Student: The target is the addiction module antidote protein: MPIETAPFDAADYLGTPEAQAEYLAAALETGDTADITRALGTLSRARGMSRVAEEAGISRVGLYKAVSENGDPRLSTLLGVARALGLRLTVLPAE

The starting minibinder is: QSEEDEQQEVVDKFIEIMKKFYGKEIVDKYFDAITEVAASVLLHGAKGFSFTKEEFFEKVKAGDEEAIKKISEEILAAAKAQ

In silico complex, binder last:
Amino acid sequence: MPIETAPFDAADYLGTPEAQAEYLAAALETGDTADITRALGTLSRARGMSRVAEEAGISRVGLYKAVSENGDPRLSTLLGVARALGLRLTVLPAE
Amino acid sequence: QSEEDEQQEVVDKFIEIMKKFYGKEIVDKYFDAITEVAASVLLHGAKGFSFTKEEFFEKVKAGDEEAIKKISEEILAAAKAQ
């Protein structure tokens, strides 16, 4: 059975935990704050901004600010949002 | 931090007043979009609206429901367009 006849766009299909984790991990690998906050924003909007803010223990305005184009969230905010998304951050040795 | 808390209070008050104008069902349906538009006004300015960031903040904080009703029509329209 063919896998799919239509093009698959990974950016449009973030419905699985594995895809969400890969998406955030790719942004983290760039080391660019804007890429990281954009990825957090995409995942947070998919789950629901008010729900993510509540689960992360921050205000809705605070979440919106953190994931905005010029956001620079505190480490505690980053960790809280990741946890609210069902994701856990870990580290690997640099190559 | 206290500025972000005050901004959150203004957004919350705005949303509660919107429920008076449109009912809970409509506001709940667009809750995240309304919050995003209102937060964007406070953080980035009111480009494309007939009101300014300062007018939004001051009128909502004061509870000026006549002004808030006009503001809310534009914000709700923008929220629905998302």

All structures and binding outcomes here are computed, not measured.

The first step is D32S. Binder D32 hydrogen-bonds to the target's S50 and to the backbone of M49 and S50. Does this swap impair binding?

Tutor: Yes, predicted binding is severely impaired, and the variant has no reliable pose. Serine is shorter and uncharged, so it probably cannot replace a carboxylate that accepts several hydrogen bonds at once. The starting sequence remains the working design.

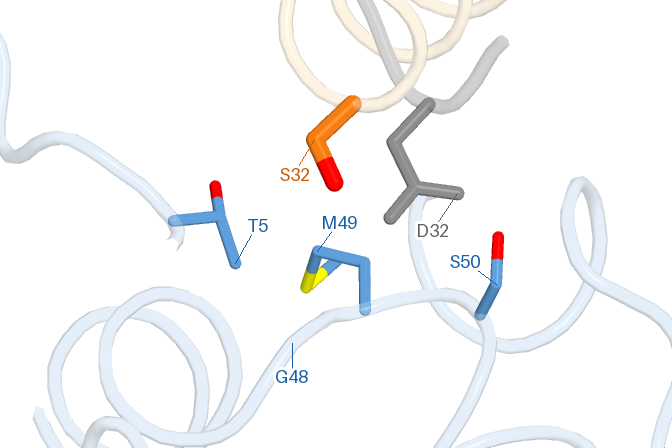
Binder swap D32S, with the old side chain gray, the new one orange, and target G48, M49 and S50 blue. Only one of the repeated predictions is pictured each time, with dashes for its possible hydrogen bonds; the text goes by what most predictions agree on, which may be fewer bonds.

Student: Binder D12 forms a salt bridge with target R60, while E36 forms one with target R45 and rests on Y64. Is binding up, down or flat after D12N/E36M?

Tutor: Far down in the prediction, with no trustworthy placement. Both swaps remove a negative charge facing an arginine, which likely matters, though their effects cannot be separated.

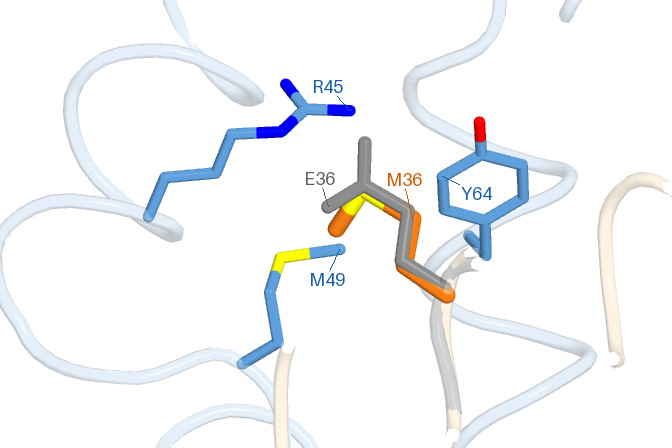
E36M overlaid on the earlier pose, beside target R45, M49 and Y64.

Student: Would D12W/D32F/E36W hurt how the binder sticks? These acids hold target R60, M49/S50 and R45/Y64, respectively.

Tutor: Yes, it's predicted to hurt badly, and no convincing complex emerges. Aromatic rings offer bulk but no negative charge, probably a poor trade against these polar partners.

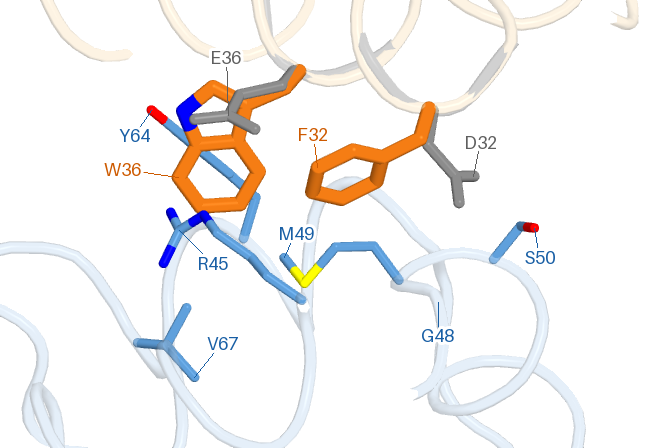
D32F/E36W overlaid on the earlier pose, near target R45, M49, S50 and Y64.

Student: Binder Q8 lies against target S59, R60 and V61, hydrogen-bonding to the backbone of the latter two, and E36 pairs with target R45. Is Q8E/E36D worth pursuing?

Tutor: No, it is expected to bind worse, and its pose is uncertain. Glutamate lacks glutamine's hydrogen-bond donor, while aspartate keeps the charge at 36 but shortens its reach. Either could be responsible.

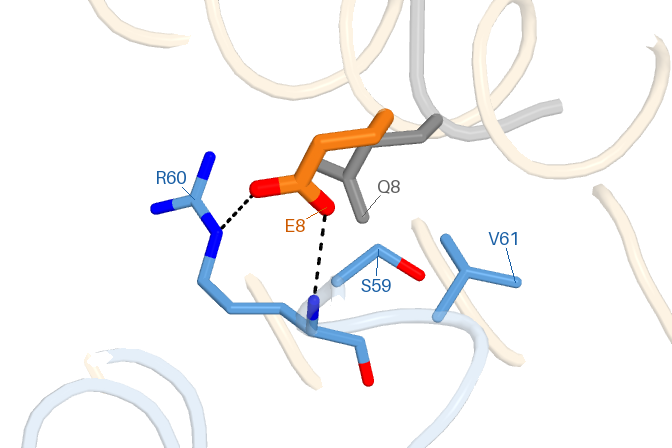
Q8E beside target S59, R60 and V61.

Student: What is the net effect of V11L/K24E/T35S? Binder V11 touches target V61, T35 leans on target R60, and K24 has no lasting contact.

Tutor: A predicted net gain, so this becomes the working design. L11 still meets target V61, and E24 makes no steady contact. S35 hydrogen-bonds to target R60 and Y64 and sits against Y64, while binder Q8 stops packing against R60. The new hydrogen bonds are a plausible cause, but this step isolates none of the swaps.

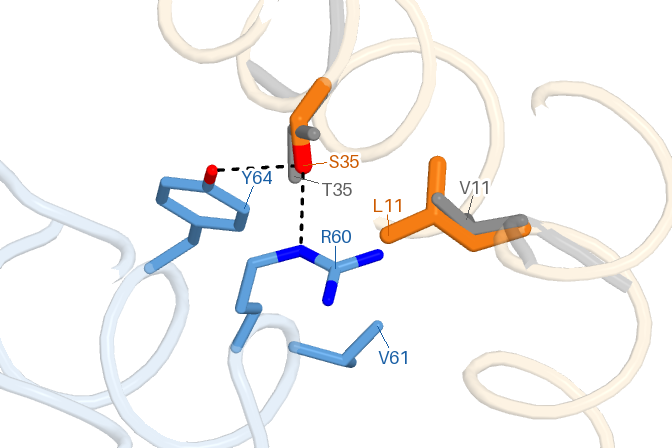
T35S and V11L with target R60, V61 and Y64.

Student: Binder L11 now rests on target V61, and A39 on target Y64. Does L11F/A39V impair binding?

Tutor: Yes, modelled binding falls sharply. F11 contacts target R60 instead of V61, while V39 stays on Y64. Binder E4 gains a hydrogen bond to the target's G62 backbone, but S35 loses its bond to target Y64, and L43 leaves target V61. The larger side chains may disturb a close fit.

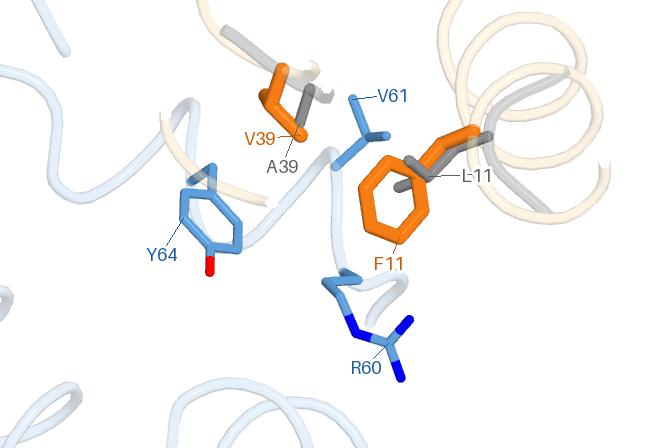
L11F/A39V with target R60, V61 and Y64.

Student: Binder E4 hydrogen-bonds to target S59 and lies over V61 and G62, while F31 leans on target R60. Up, down or flat after E4N/F31Y?

Tutor: Steeply down, as computed. N4 only grazes target V61, G62 and K65. Y31 contacts target S50 and R60 and hydrogen-bonds to R60, but binder S35 loses its bond to target Y64. The added bond apparently cannot offset what is lost.

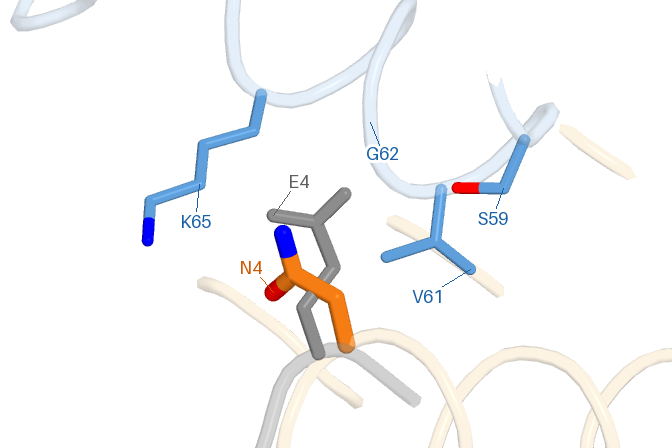
E4N near target S59, V61, G62 and K65.

Student: Would F31N/E36N/L43D hurt? Binder F31 meets target R60, E36 engages target R45 and Y64, and L43 covers target V61, Y64 and K65.

Tutor: Yes, it should hurt a great deal, and the prediction settles on no dependable pose. Replacing two hydrophobic side chains with small polar ones, while neutralizing E36, probably costs both packing and charge pairing.

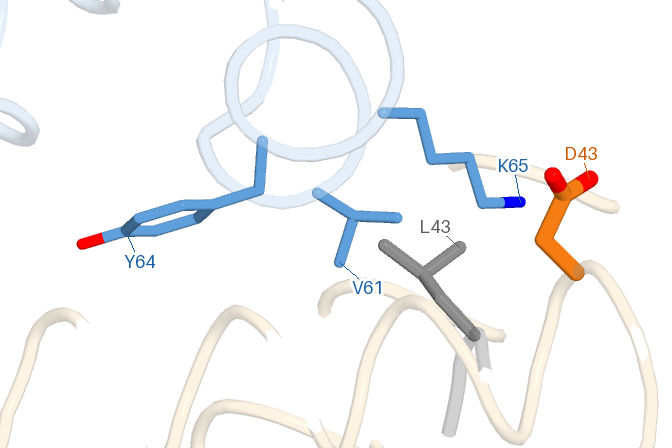
L43D beside target V61, Y64 and K65.

Student: Binder I15 just brushes target R60, and D32 hydrogen-bonds to target S50 and its backbone. Is I15V/D32N worth pursuing?

Tutor: No, it is predicted to bind worse. V15 has no steady contact, and N32 gives up target S50, only skimming Y64. Binder F31 comes off target R60, and S35 loses its bonds to target R60 and Y64. An amide may anchor this spot less well than a carboxylate, though I15V could contribute.

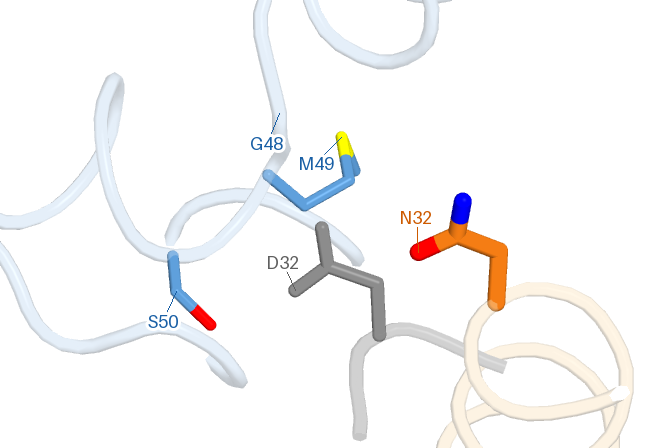
D32N with target G48, M49 and S50.

Student: What is the net effect of E36V/H44Q? Binder E36 holds target R45 and Y64, while H44 hardly reaches target S68.

Tutor: A large net loss in predicted binding, with no clear docking position. Valine cannot form the salt bridge, which seems a likelier cause than altering the faint contact at 44.

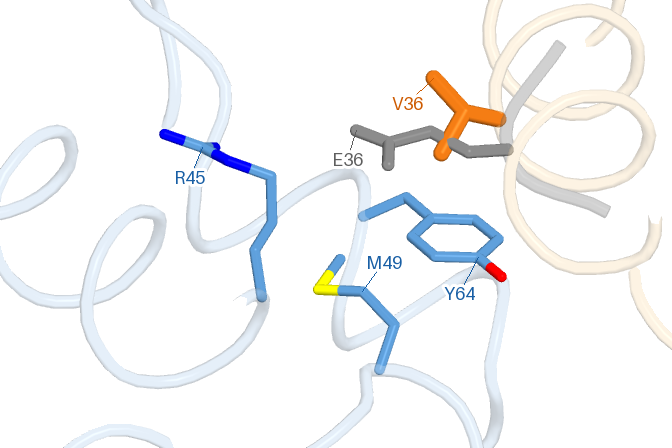
E36V with target R45, M49 and Y64.

Student: Does D32N/E36W impair binding? It replaces the binder's acids facing target S50 and R45.

Tutor: Yes, heavily, according to the prediction, and the pose is unresolved. The drop is larger than with I15V/D32N, suggesting that a bulky, neutral residue at 36 adds its own cost.

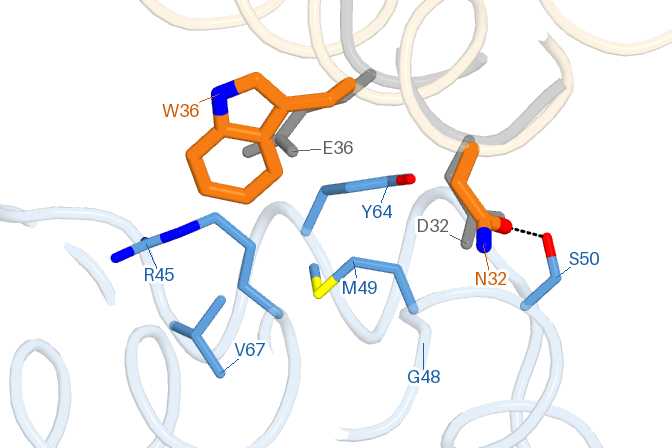
D32N/E36W near target R45, M49, S50 and Y64.

Student: Binder I26 and A33, in the second helix, make no steady contact with the target. Up, down or flat after I26L/A33D?

Tutor: Up, in the prediction, and both swaps join the working design. Neither L26 nor D33 touches the target consistently, so the contacts do not explain the gain.

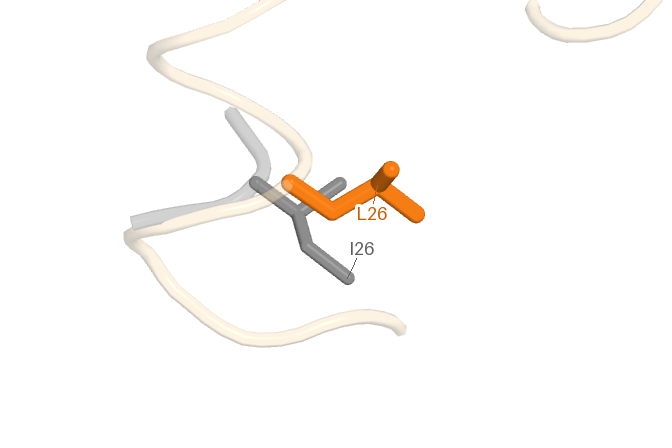
I26L, with no target residue near enough to draw.

Student: Would Q1H/S35T hurt? Binder Q1 has no regular partner, while S35 hydrogen-bonds to target R60 and Y64 and nestles against Y64.

Tutor: Yes, it's predicted to hurt considerably. H1 also lacks a partner, and T35 keeps only the bond to target Y64. Binder E4 slips off target V61, and D32 loses a bond to the target's M49 backbone. Threonine's extra methyl may hinder bonding to R60, which fits the earlier gain with T35S, though neither step changes 35 alone.

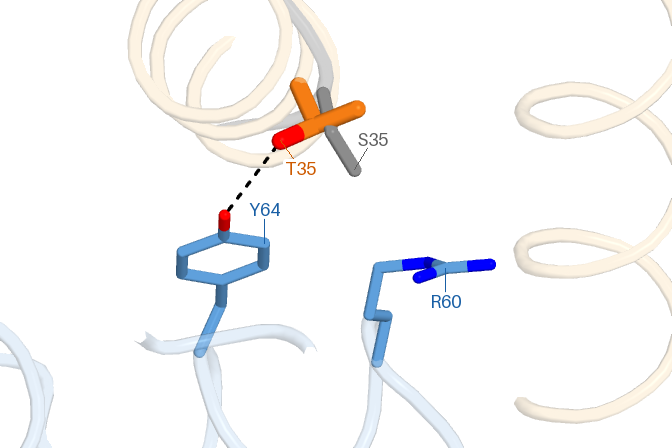
S35T beside target R60 and Y64.

Student: Is Q8W/E36V/L43M worth pursuing? Binder Q8 bonds to the target backbone at R60 and V61, E36 pairs with target R45, and L43 rests on target V61, Y64 and K65.

Tutor: No, computed binding is far worse, without a credible pose. Tryptophan probably cannot reproduce glutamine's backbone bonds, and valine again removes the charge at 36. The effect of L43M stays hidden behind those changes.

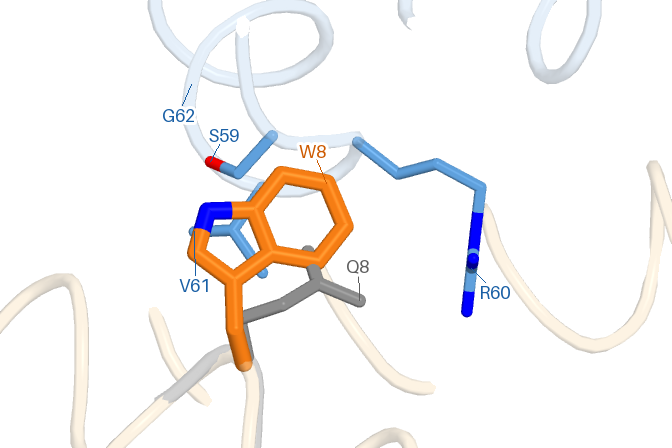
Q8W overlaid on the earlier pose, near target S59, R60, V61 and G62.

Student: What is the net effect of D32T/E36L/Q82M? Binder D32 grips target M49 and S50, E36 meets target R45 and Y64, and terminal Q82 has no stable contact.

Tutor: A large predicted loss, and the binder cannot be placed with confidence. Threonine and leucine likely fail to replace the two carboxylates, as other neutral residues do at these positions.

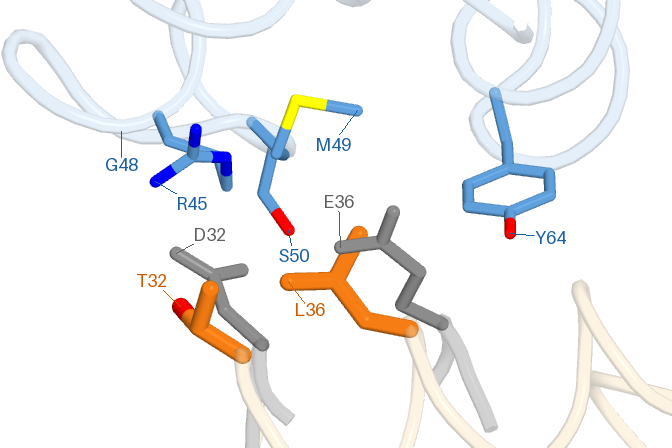
D32T/E36L near target R45, M49, S50 and Y64.

Student: Does Q82R on its own impair binding? That binder glutamine has no steady partner on the target.

Tutor: No, it improves predicted binding and enters the working design. Binder D32 gains packing against target M49, while E4 loses it against target G62. R82 sits close to target R45, where like charges should repel, so its own contact does not account for the improvement.

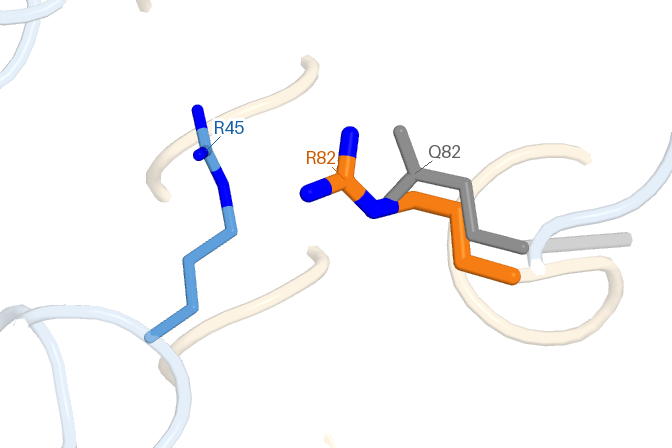
Q82R with target R45.

Student: Binder D32 now both bonds to and rests against target M49, besides bonding to S50, and E36 still holds target R45 and Y64. Up, down or flat after D32F/E36R?

Tutor: Far down, as modelled, with no reliable arrangement. Phenylalanine's side chain cannot make those hydrogen bonds, and arginine would put a positive charge opposite target R45. Both probably contribute.

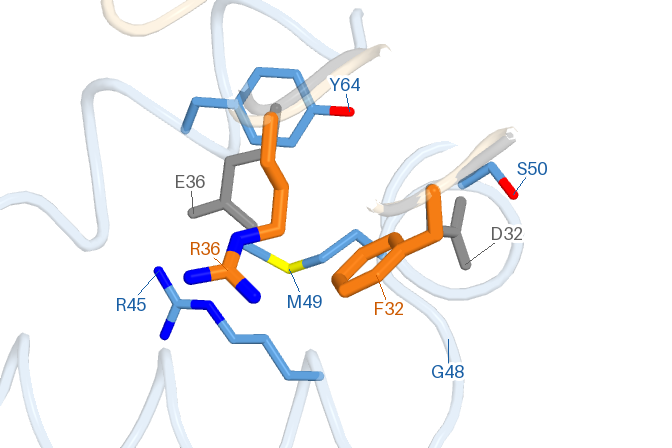
D32F/E36R overlaid on the earlier pose, near target R45, M49, S50 and Y64.

Student: Which design comes out best overall?

Tutor: The working design carrying V11L/K24E/I26L/A33D/T35S/Q82R. It is predicted to bind far better than the start, with a confidently modelled interface. Its sequence is: QSEEDEQQEVLDKFIEIMKKFYGEELVDKYFDDISEVAASVLLHGAKGFSFTKEEFFEKVKAGDEEAIKKISEEILAAAKAR

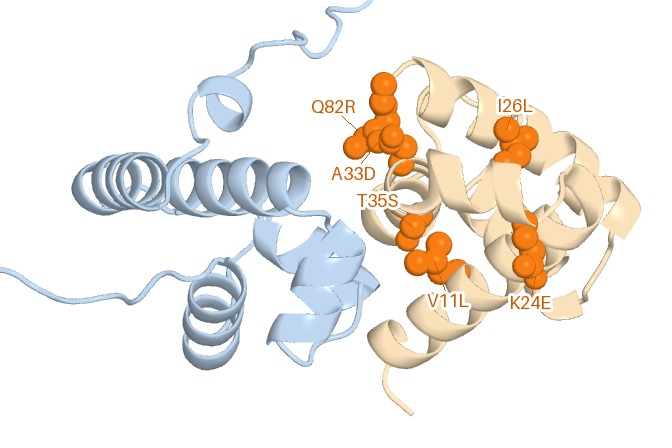
The final complex, with the target pale blue, the binder pale orange, and side chains that differ from the start as orange spheres.

Student: What does this target want from a binder?

Tutor: The predictions favor well-placed acids: D32 for target M49 and S50, E36 for target R45, and D12 for target R60. The case for D32 is clearest, since a swap there alone is very costly. Every variant replacing E36 also fares worse, though always alongside other swaps.

They also favor binder E4 bonding to target S59, Q8 bonding to the target backbone at R60 and V61, and a small hydroxyl side chain, S35, linking target R60 and Y64. Around these, hydrophobic residues supply the packing: L11 near target V61, F31 against target S50 and R60, a compact A39 on target Y64, and L43 across target V61, Y64 and K65.

The predictions argue against neutralizing or reversing those acids, adding bulk at binder positions 8, 11, 35 or 39, and making 31 or 43 polar, although most of that evidence comes from combined swaps. Positions without steady contact, such as 26, 33 and 82, can still yield predicted gains while the central contacts are kept.